# Substitutions in an antibody against TusA

The target is the sulfurtransferase TusA.

Target sequence: MCALTDQAEVYQIDAVGLVCPLPVLRFKKRTQGLPSGTRVEFLADDVSGRRDLQALCEITGHRIESVHEEDNGVIRYRICLA

Starting antibody Fv, with heavy (HC) and light (LC) chains each numbered sequentially: VH: QVQLQESGPGLVKPSETLSLTCTVSGFSIDDEVLHWVRQAPGKGLEWLGVIMLFGQTVYNTPFTSRLTISVDTSKNQFSLKLSSVTAADTAVYYCARLDDDDNYHWGQGTLVTVSS VL: EIVLTQSPDFQSVTPKEKVTITCRASQSVRNYLHWYQQKPDQSPKLLIKHASSLESGIPSRFSGSGSGTDFTLTINSLEAEDAATYYCQQSLSTPSTFGQGTKLEIK

Predicted complex (target, then binder):
Amino acid sequence: MCALTDQAEVYQIDAVGLVCPLPVLRFKKRTQGLPSGTRVEFLADDVSGRRDLQALCEITGHRIESVHEEDNGVIRYRICLA
Amino acid sequence: QVQLQESGPGLVKPSETLSLTCTVSGFSIDDEVLHWVRQAPGKGLEWLGVIMLFGQTVYNTPFTSRLTISVDTSKNQFSLKLSSVTAADTAVYYCARLDDDDNYHWGQGTLVTVSS
Amino acid sequence: EIVLTQSPDFQSVTPKEKVTITCRASQSVRNYLHWYQQKPDQSPKLLIKHASSLESGIPSRFSGSGSGTDFTLTINSLEAEDAATYYCQQSLSTPSTFGQGTKLEIK
């Protein structure tokens, strides 16, 4: 359970500056093989990719725990891997 | 190392359907974004289309009525079908994989000739 | 869709000379502009990614510059092996598009 332990190491994926399909492709490639329950912080500034990320998470069972939009246009996703 | 190999019939008659496959080795095809590009003899590169992570396809406008790009995950293959071909469709056809660093990895290409 | 126009279409050049090839986009592609080299009977080979990033293994005589709509590929001291056709490609907008190509030949 990702949300219950907060002590889990956060795996950071930086996709700032990338445009569709690269942010979601990077997320998928870099989360392959990571243990269930891994917490991921995913950074992107391409708003067009949000729907694809949501679809990927629905298919894989990953849970988007939060979405934070910063003033500089960076979107910070916190995701618990299934 | 991911490797790409195009394969197809080499010769297709006019009005028929050109069918090609791109076999991916080294990784699961579910995690790949793949483009098809062609080059007519003596001409430039022409982007045909892409298949995305969830099977979504986008085709270059002139090809939207004739082109189908698909994936068969059980065979680790991408496919291209181009219907109603003419001599203008004679070309070397390439598949190209996009990685997560915005690099394209090209296959060797396969020549398809459209002739009676 | 975004049209890329290269200049020149063809150039005959002397070894050791500086060669400049341009690519103009019909609308901004930011820095999502890439340069390829293609020799006869070969697949295209990526030279420059994102306007100016030289790919690993590519000689330092190749460089790229520009952003937005105007881009340049430069070969600072042409070698005989650089005779090839060069293409620009944009990857910002789908459909991805290529320039029409620039063929370089050795005098």

All structures here, and all verdicts on whether a change helps, hurts or preserves binding, are computed rather than measured.

## HC D100E

What does a longer acid do at HC D100, a CDR-H3 residue that lies against target L25, R26 and K29, makes a backbone hydrogen bond to R26 and forms a salt bridge with R30?

The substitution is predicted to improve binding, and this variant becomes the reference, the running best against which trials are compared. Glutamate keeps the packing and hydrogen bond but loses the salt bridge, so the contacts do not explain the gain.

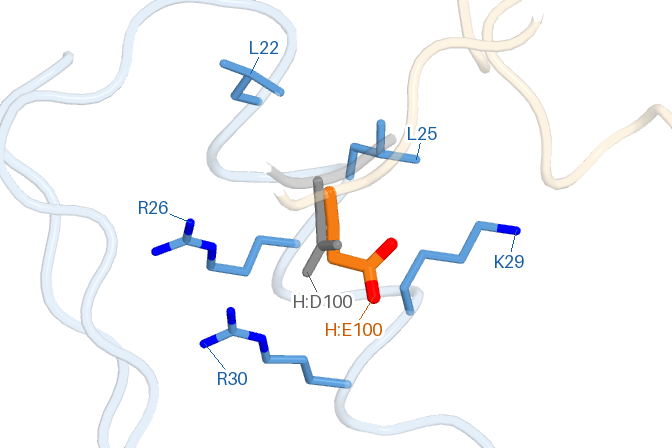
HC D100E, with the old side chain gray, the new one orange, and target L22, L25, R26, K29 and R30 blue. Each close-up shows one of several predicted models, with close polar atoms joined by dashes; the text goes by what most predictions agree on, which may be fewer bonds.

## HC Q56K

Does a positive charge matter at HC Q56, which sits in CDR-H2 without a lasting target contact?

Predicted binding is essentially unchanged, so the reference stays. Lysine finds no steady partner either.

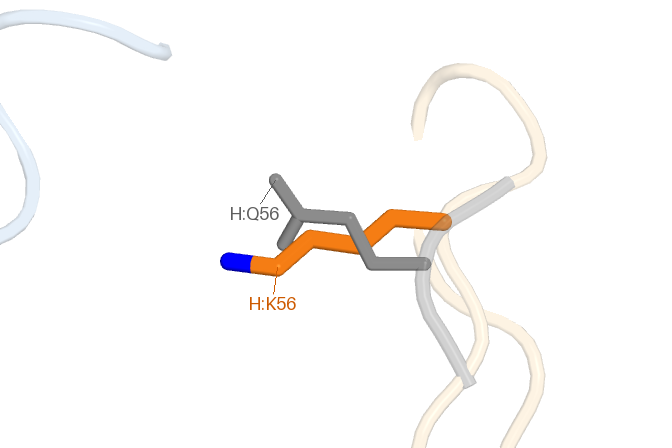
HC Q56K, with no target residue near enough to draw.

## LC N31K

How does lysine fare in CDR-L1, where LC N31 also lacks a stable contact with TusA?

The modelled interaction holds about level, and asparagine is kept. The lysine does not engage the target, probably because it is too far away.

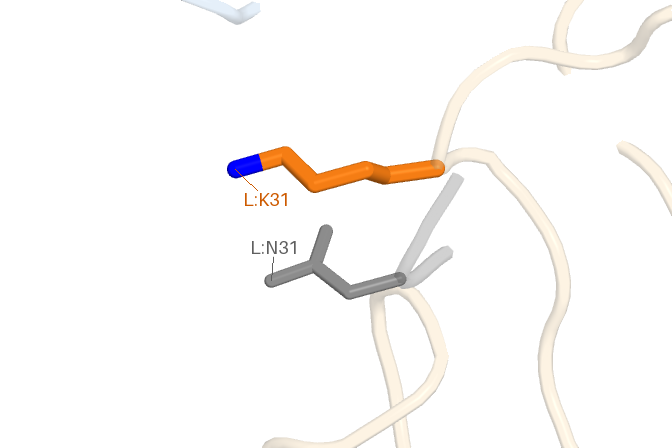
LC N31K, with no target residue in drawing range.

## LC E55L

What if LC E55, a CDR-L2 acid with no regular target partner, becomes a hydrophobic leucine?

There is no clear predicted gain or loss, and the reference stands. Leucine likewise stays out of the interface.

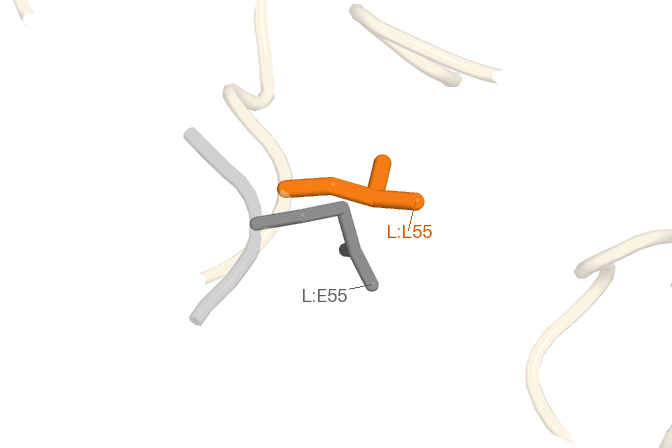
LC E55L, with the target too distant to show.

## HC E32Y

HC E32 in CDR-H1 forms a salt bridge with target K29. What happens with tyrosine there?

It is predicted to impair binding and is dropped. Tyrosine rests against K29 and hydrogen-bonds to it, while packing is lost between HC D31 and target K28 and between HC V33 and target L25. A close approach of like charges, HC R97 and target K29, also disappears, but apparently that cannot repay the lost ion pair and packing.

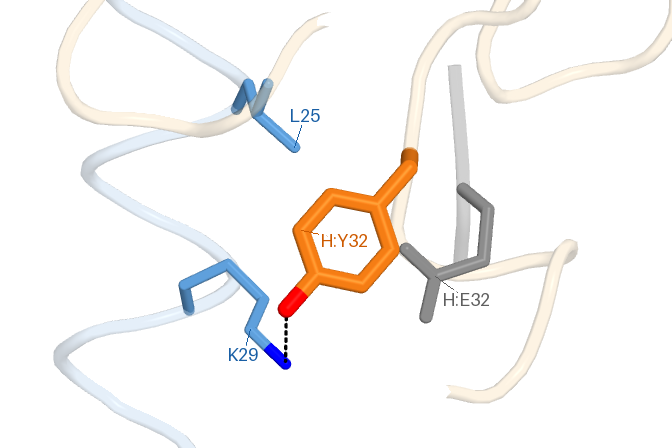
HC E32Y beside target L25 and K29.

## HC Q56K + HC D102A

What comes of pairing lysine at the noncontacting HC Q56 with alanine at HC D102, which leans on target L22?

The result is a large predicted gain, and both substitutions enter the reference. HC K56 still has no steady contact, and HC A102 still meets L22. The light chain's contacts shift: LC R30 now hydrogen-bonds to the backbone of target V16 and touches G17, LC L92 reaches target L18, and LC Y32 loses its hydrogen bond to the target G17 backbone.

Since HC Q56K alone was neutral, alanine is the likelier cause. It may spare the cost of stripping water from a carboxylate next to a leucine.

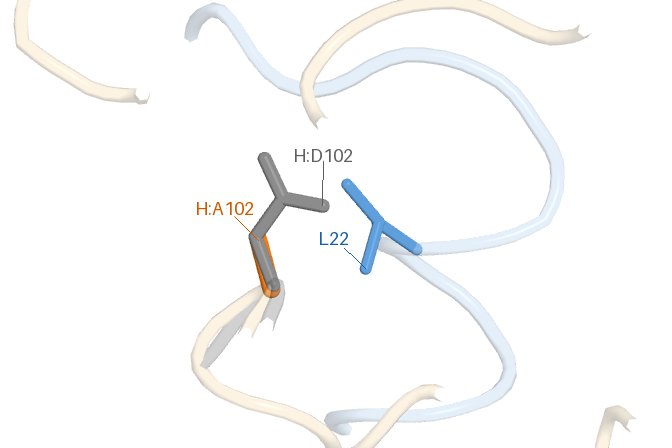
HC D102A next to target L22.

## HC D99F + HC D101Y

HC D99 grazes target L22 and L25, while HC D101 forms salt bridges with target R26 and R30. How do two aromatic rings compare with these acids?

The modelled interaction gets much weaker, so both acids stay. The variant cannot be placed reliably on TusA, leaving its contacts unknown. Lost charge pairing and added bulk are both plausible causes.

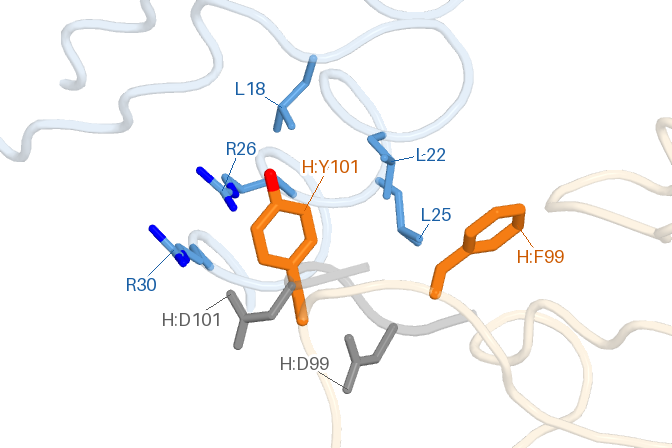
HC D99F + HC D101Y laid onto the reference pose, with target L18, L22, L25, R26 and R30.

## HC E100Q + LC Y32L

HC E100 contacts target L25, R26 and K29, and LC Y32 sits against target L18. What follows when the first loses its charge and the second its ring?

Predicted binding is about the same, and neither substitution is adopted. Glutamine keeps the backbone hydrogen bond to R26 and the packing with R26 and K29, though not L25. Leucine only brushes target L18 and L22. Unless opposing effects cancel, neither the charge nor the ring seems essential.

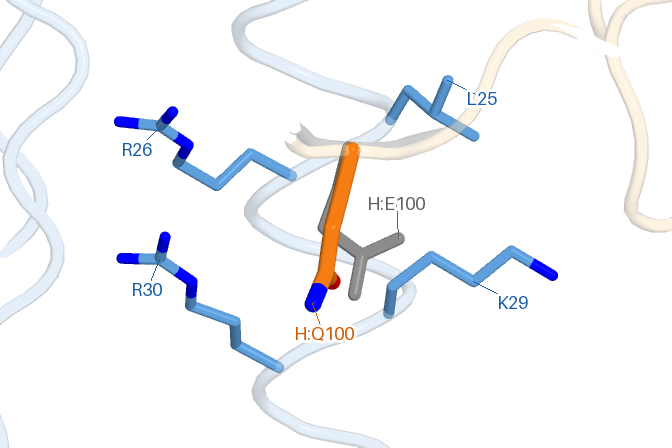
HC E100Q among target L25, R26, K29 and R30.

## LC T94L

Does a larger, greasier side chain change things at LC T94, which skims target C20 and P21 from CDR-L3?

The prediction shows no real change in binding, so threonine remains. Leucine does settle against P21, but an added contact need not bring a benefit.

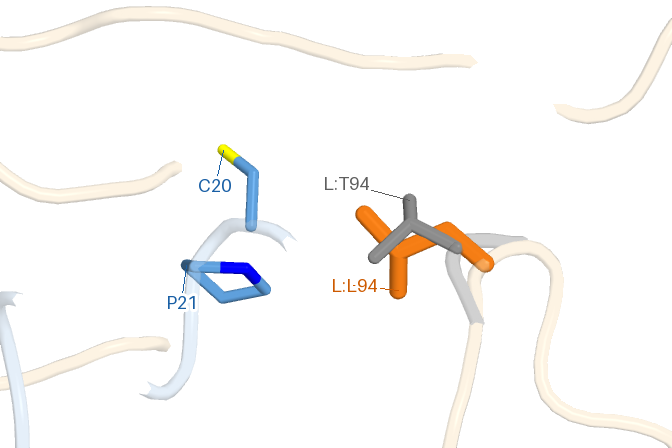
LC T94L near target C20 and P21.

## LC S93Q

Next door, LC S93 only just reaches target V19. What does the longer glutamine do?

It leaves predicted binding about where it was and is not retained. Glutamine makes fuller contact with V19, though a polar amide may have little to gain from a valine.

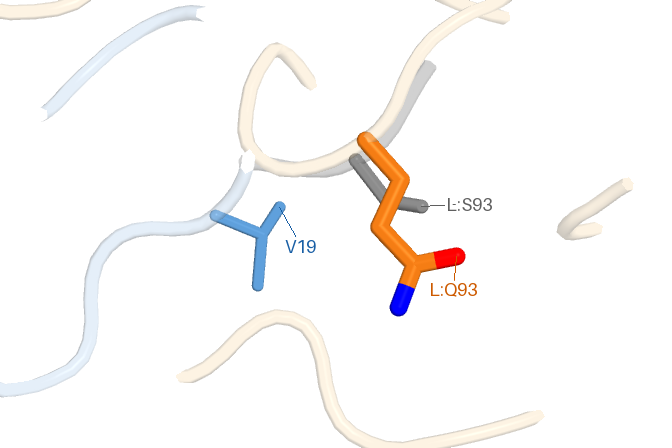
LC S93Q beside target V19.

## LC L92Q + LC T94F

LC L92 nestles against target L18 and V19, while LC T94 lightly touches target C20 and P21. What if the first turns polar and the second aromatic?

This trial is a predicted loss, and the pair is set aside. Phenylalanine lies against P21, but glutamine keeps only a faint contact with V19, and LC R30 loses its hydrogen bond to target V16. Giving up leucine's hydrophobic fit could be the reason, although neither substitution is tested alone.

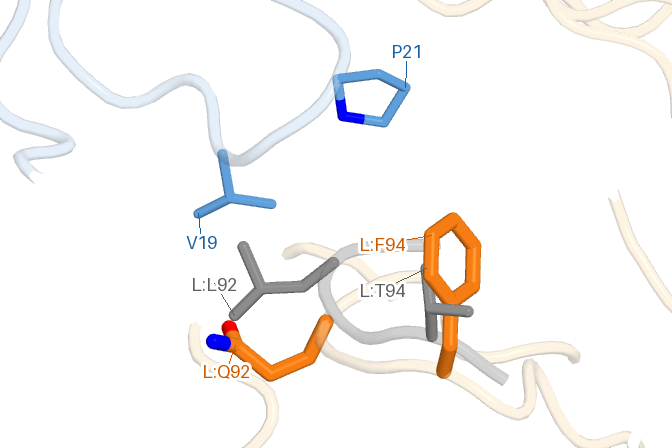
LC L92Q + LC T94F with target V19 and P21, the old binder laid onto the new pose.

## HC D101L + LC Y32F

What is the effect of leucine at HC D101, the salt-bridge partner of target R26 and R30, together with removing the hydroxyl from LC Y32, which contacts target L18?

Predicted binding is sharply reduced, and the reference is kept. Phenylalanine still meets L18, whereas leucine hardly reaches the arginines. The lost salt bridges are the likelier explanation, given that LC Y32L seemed tolerated, but this pair does not isolate them.

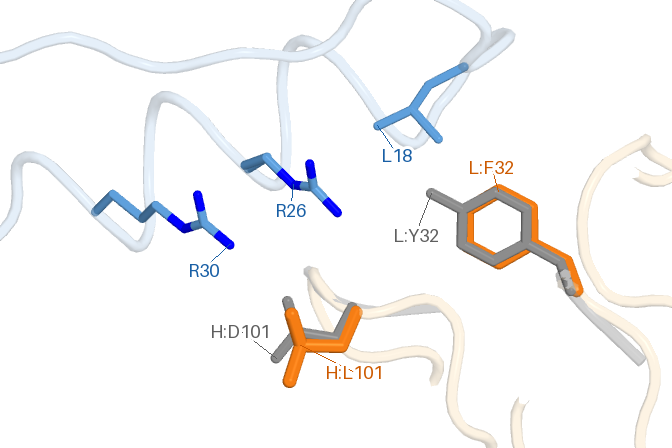
HC D101L + LC Y32F with target L18, R26 and R30.

## LC S53T + LC S93Q

LC S53 has no steady target contact, and LC S93 grazes target V19. Does enlarging both serines make a difference?

The modelled interaction is about as strong as before, so both serines stay. Threonine finds no partner, and glutamine again rests on V19, as it did alone.

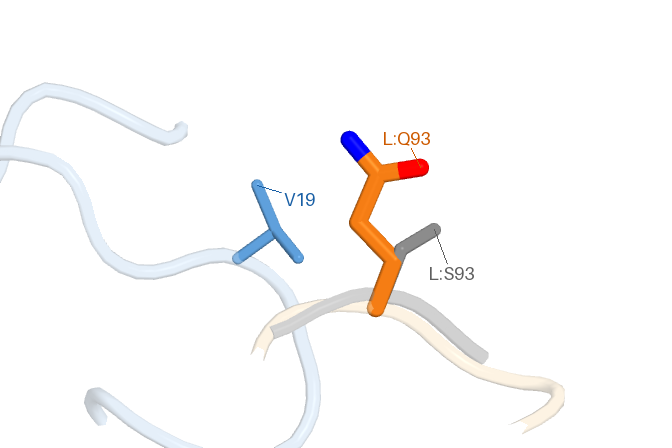
LC S93Q with target V19.

## HC V33R + HC L53F

HC V33 fits against target P21 and L25, and HC L53 against target V24, L25 and K28. How do arginine and phenylalanine fare in their places?

Together they are predicted to impair binding severely and are discarded. No trustworthy bound structure emerges. Either could crowd this largely hydrophobic patch, and arginine also brings positive charge toward an already basic helix.

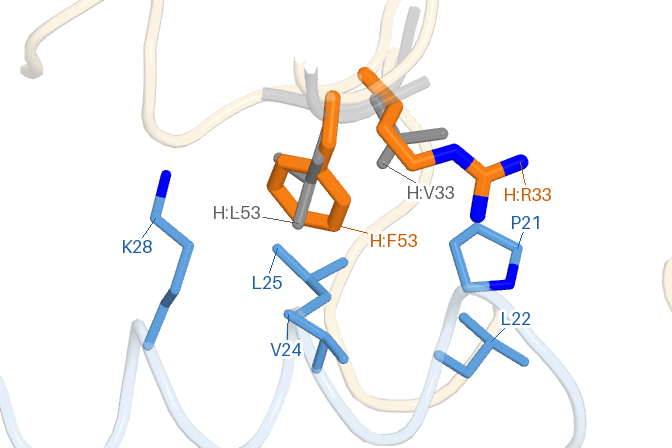
HC V33R + HC L53F with target P21, L22, V24, L25 and K28.

## LC S91K + LC S93Y

LC S91 and LC S93 make glancing contact with target L22 and V19, respectively. What happens when they grow into lysine and tyrosine?

A large predicted loss follows, and the reference is unchanged. Lysine merely brushes V19, and tyrosine has no stable contact. LC R30 loses its hydrogen bond to target V16, and LC L92 its packing with target L18, suggesting that the added bulk or charge displaces the light chain.

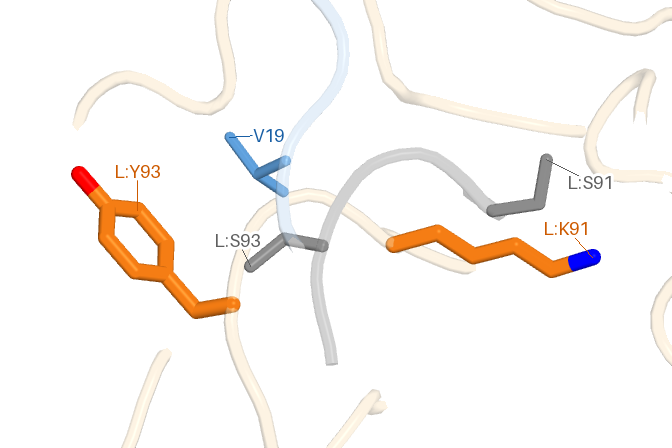
LC S91K + LC S93Y near target V19.

## HC Q56K + HC D100E + HC D102A

The best design carries these three substitutions. It is predicted to bind far better than the start, with moderate confidence in the modelled interface.

Final sequence: VH: QVQLQESGPGLVKPSETLSLTCTVSGFSIDDEVLHWVRQAPGKGLEWLGVIMLFGKTVYNTPFTSRLTISVDTSKNQFSLKLSSVTAADTAVYYCARLDEDANYHWGQGTLVTVSS VL: EIVLTQSPDFQSVTPKEKVTITCRASQSVRNYLHWYQQKPDQSPKLLIKHASSLESGIPSRFSGSGSGTDFTLTINSLEAEDAATYYCQQSLSTPSTFGQGTKLEIK

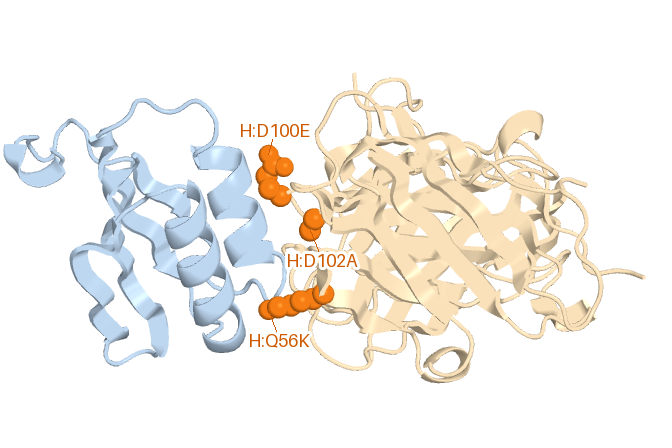
The final complex, with TusA pale blue, the antibody pale orange and the changed side chains as orange spheres.

## What TusA wants from a binder

The predictions favor acids facing the target's basic helix: HC D31 with target K28, HC E32 with K29, and HC D101 with R26 and R30. At HC 100, glutamate is preferred to aspartate, perhaps for length more than charge.

Nonpolar surfaces appear to suit nonpolar partners. HC V33, M52, L53 and L98 cover target P21, L22, V24 and L25, and a small, uncharged residue is favored at HC 102. HC F54, never varied, lies against target D52, A55, L56 and I59. Along the target's loop, LC L92 covers L18 and V19, while LC R30 hydrogen-bonds to the backbone of V16 and G17.

The predictions argue against replacing salt-bridging acids with aromatic or hydrophobic residues. On the evidence of paired substitutions, they also disfavor a polar residue at LC 92 and bulky or positive ones around HC 33, HC 53 and LC 91. Changes away from the interface, or extra packing at its edge, offer little predicted benefit on their own.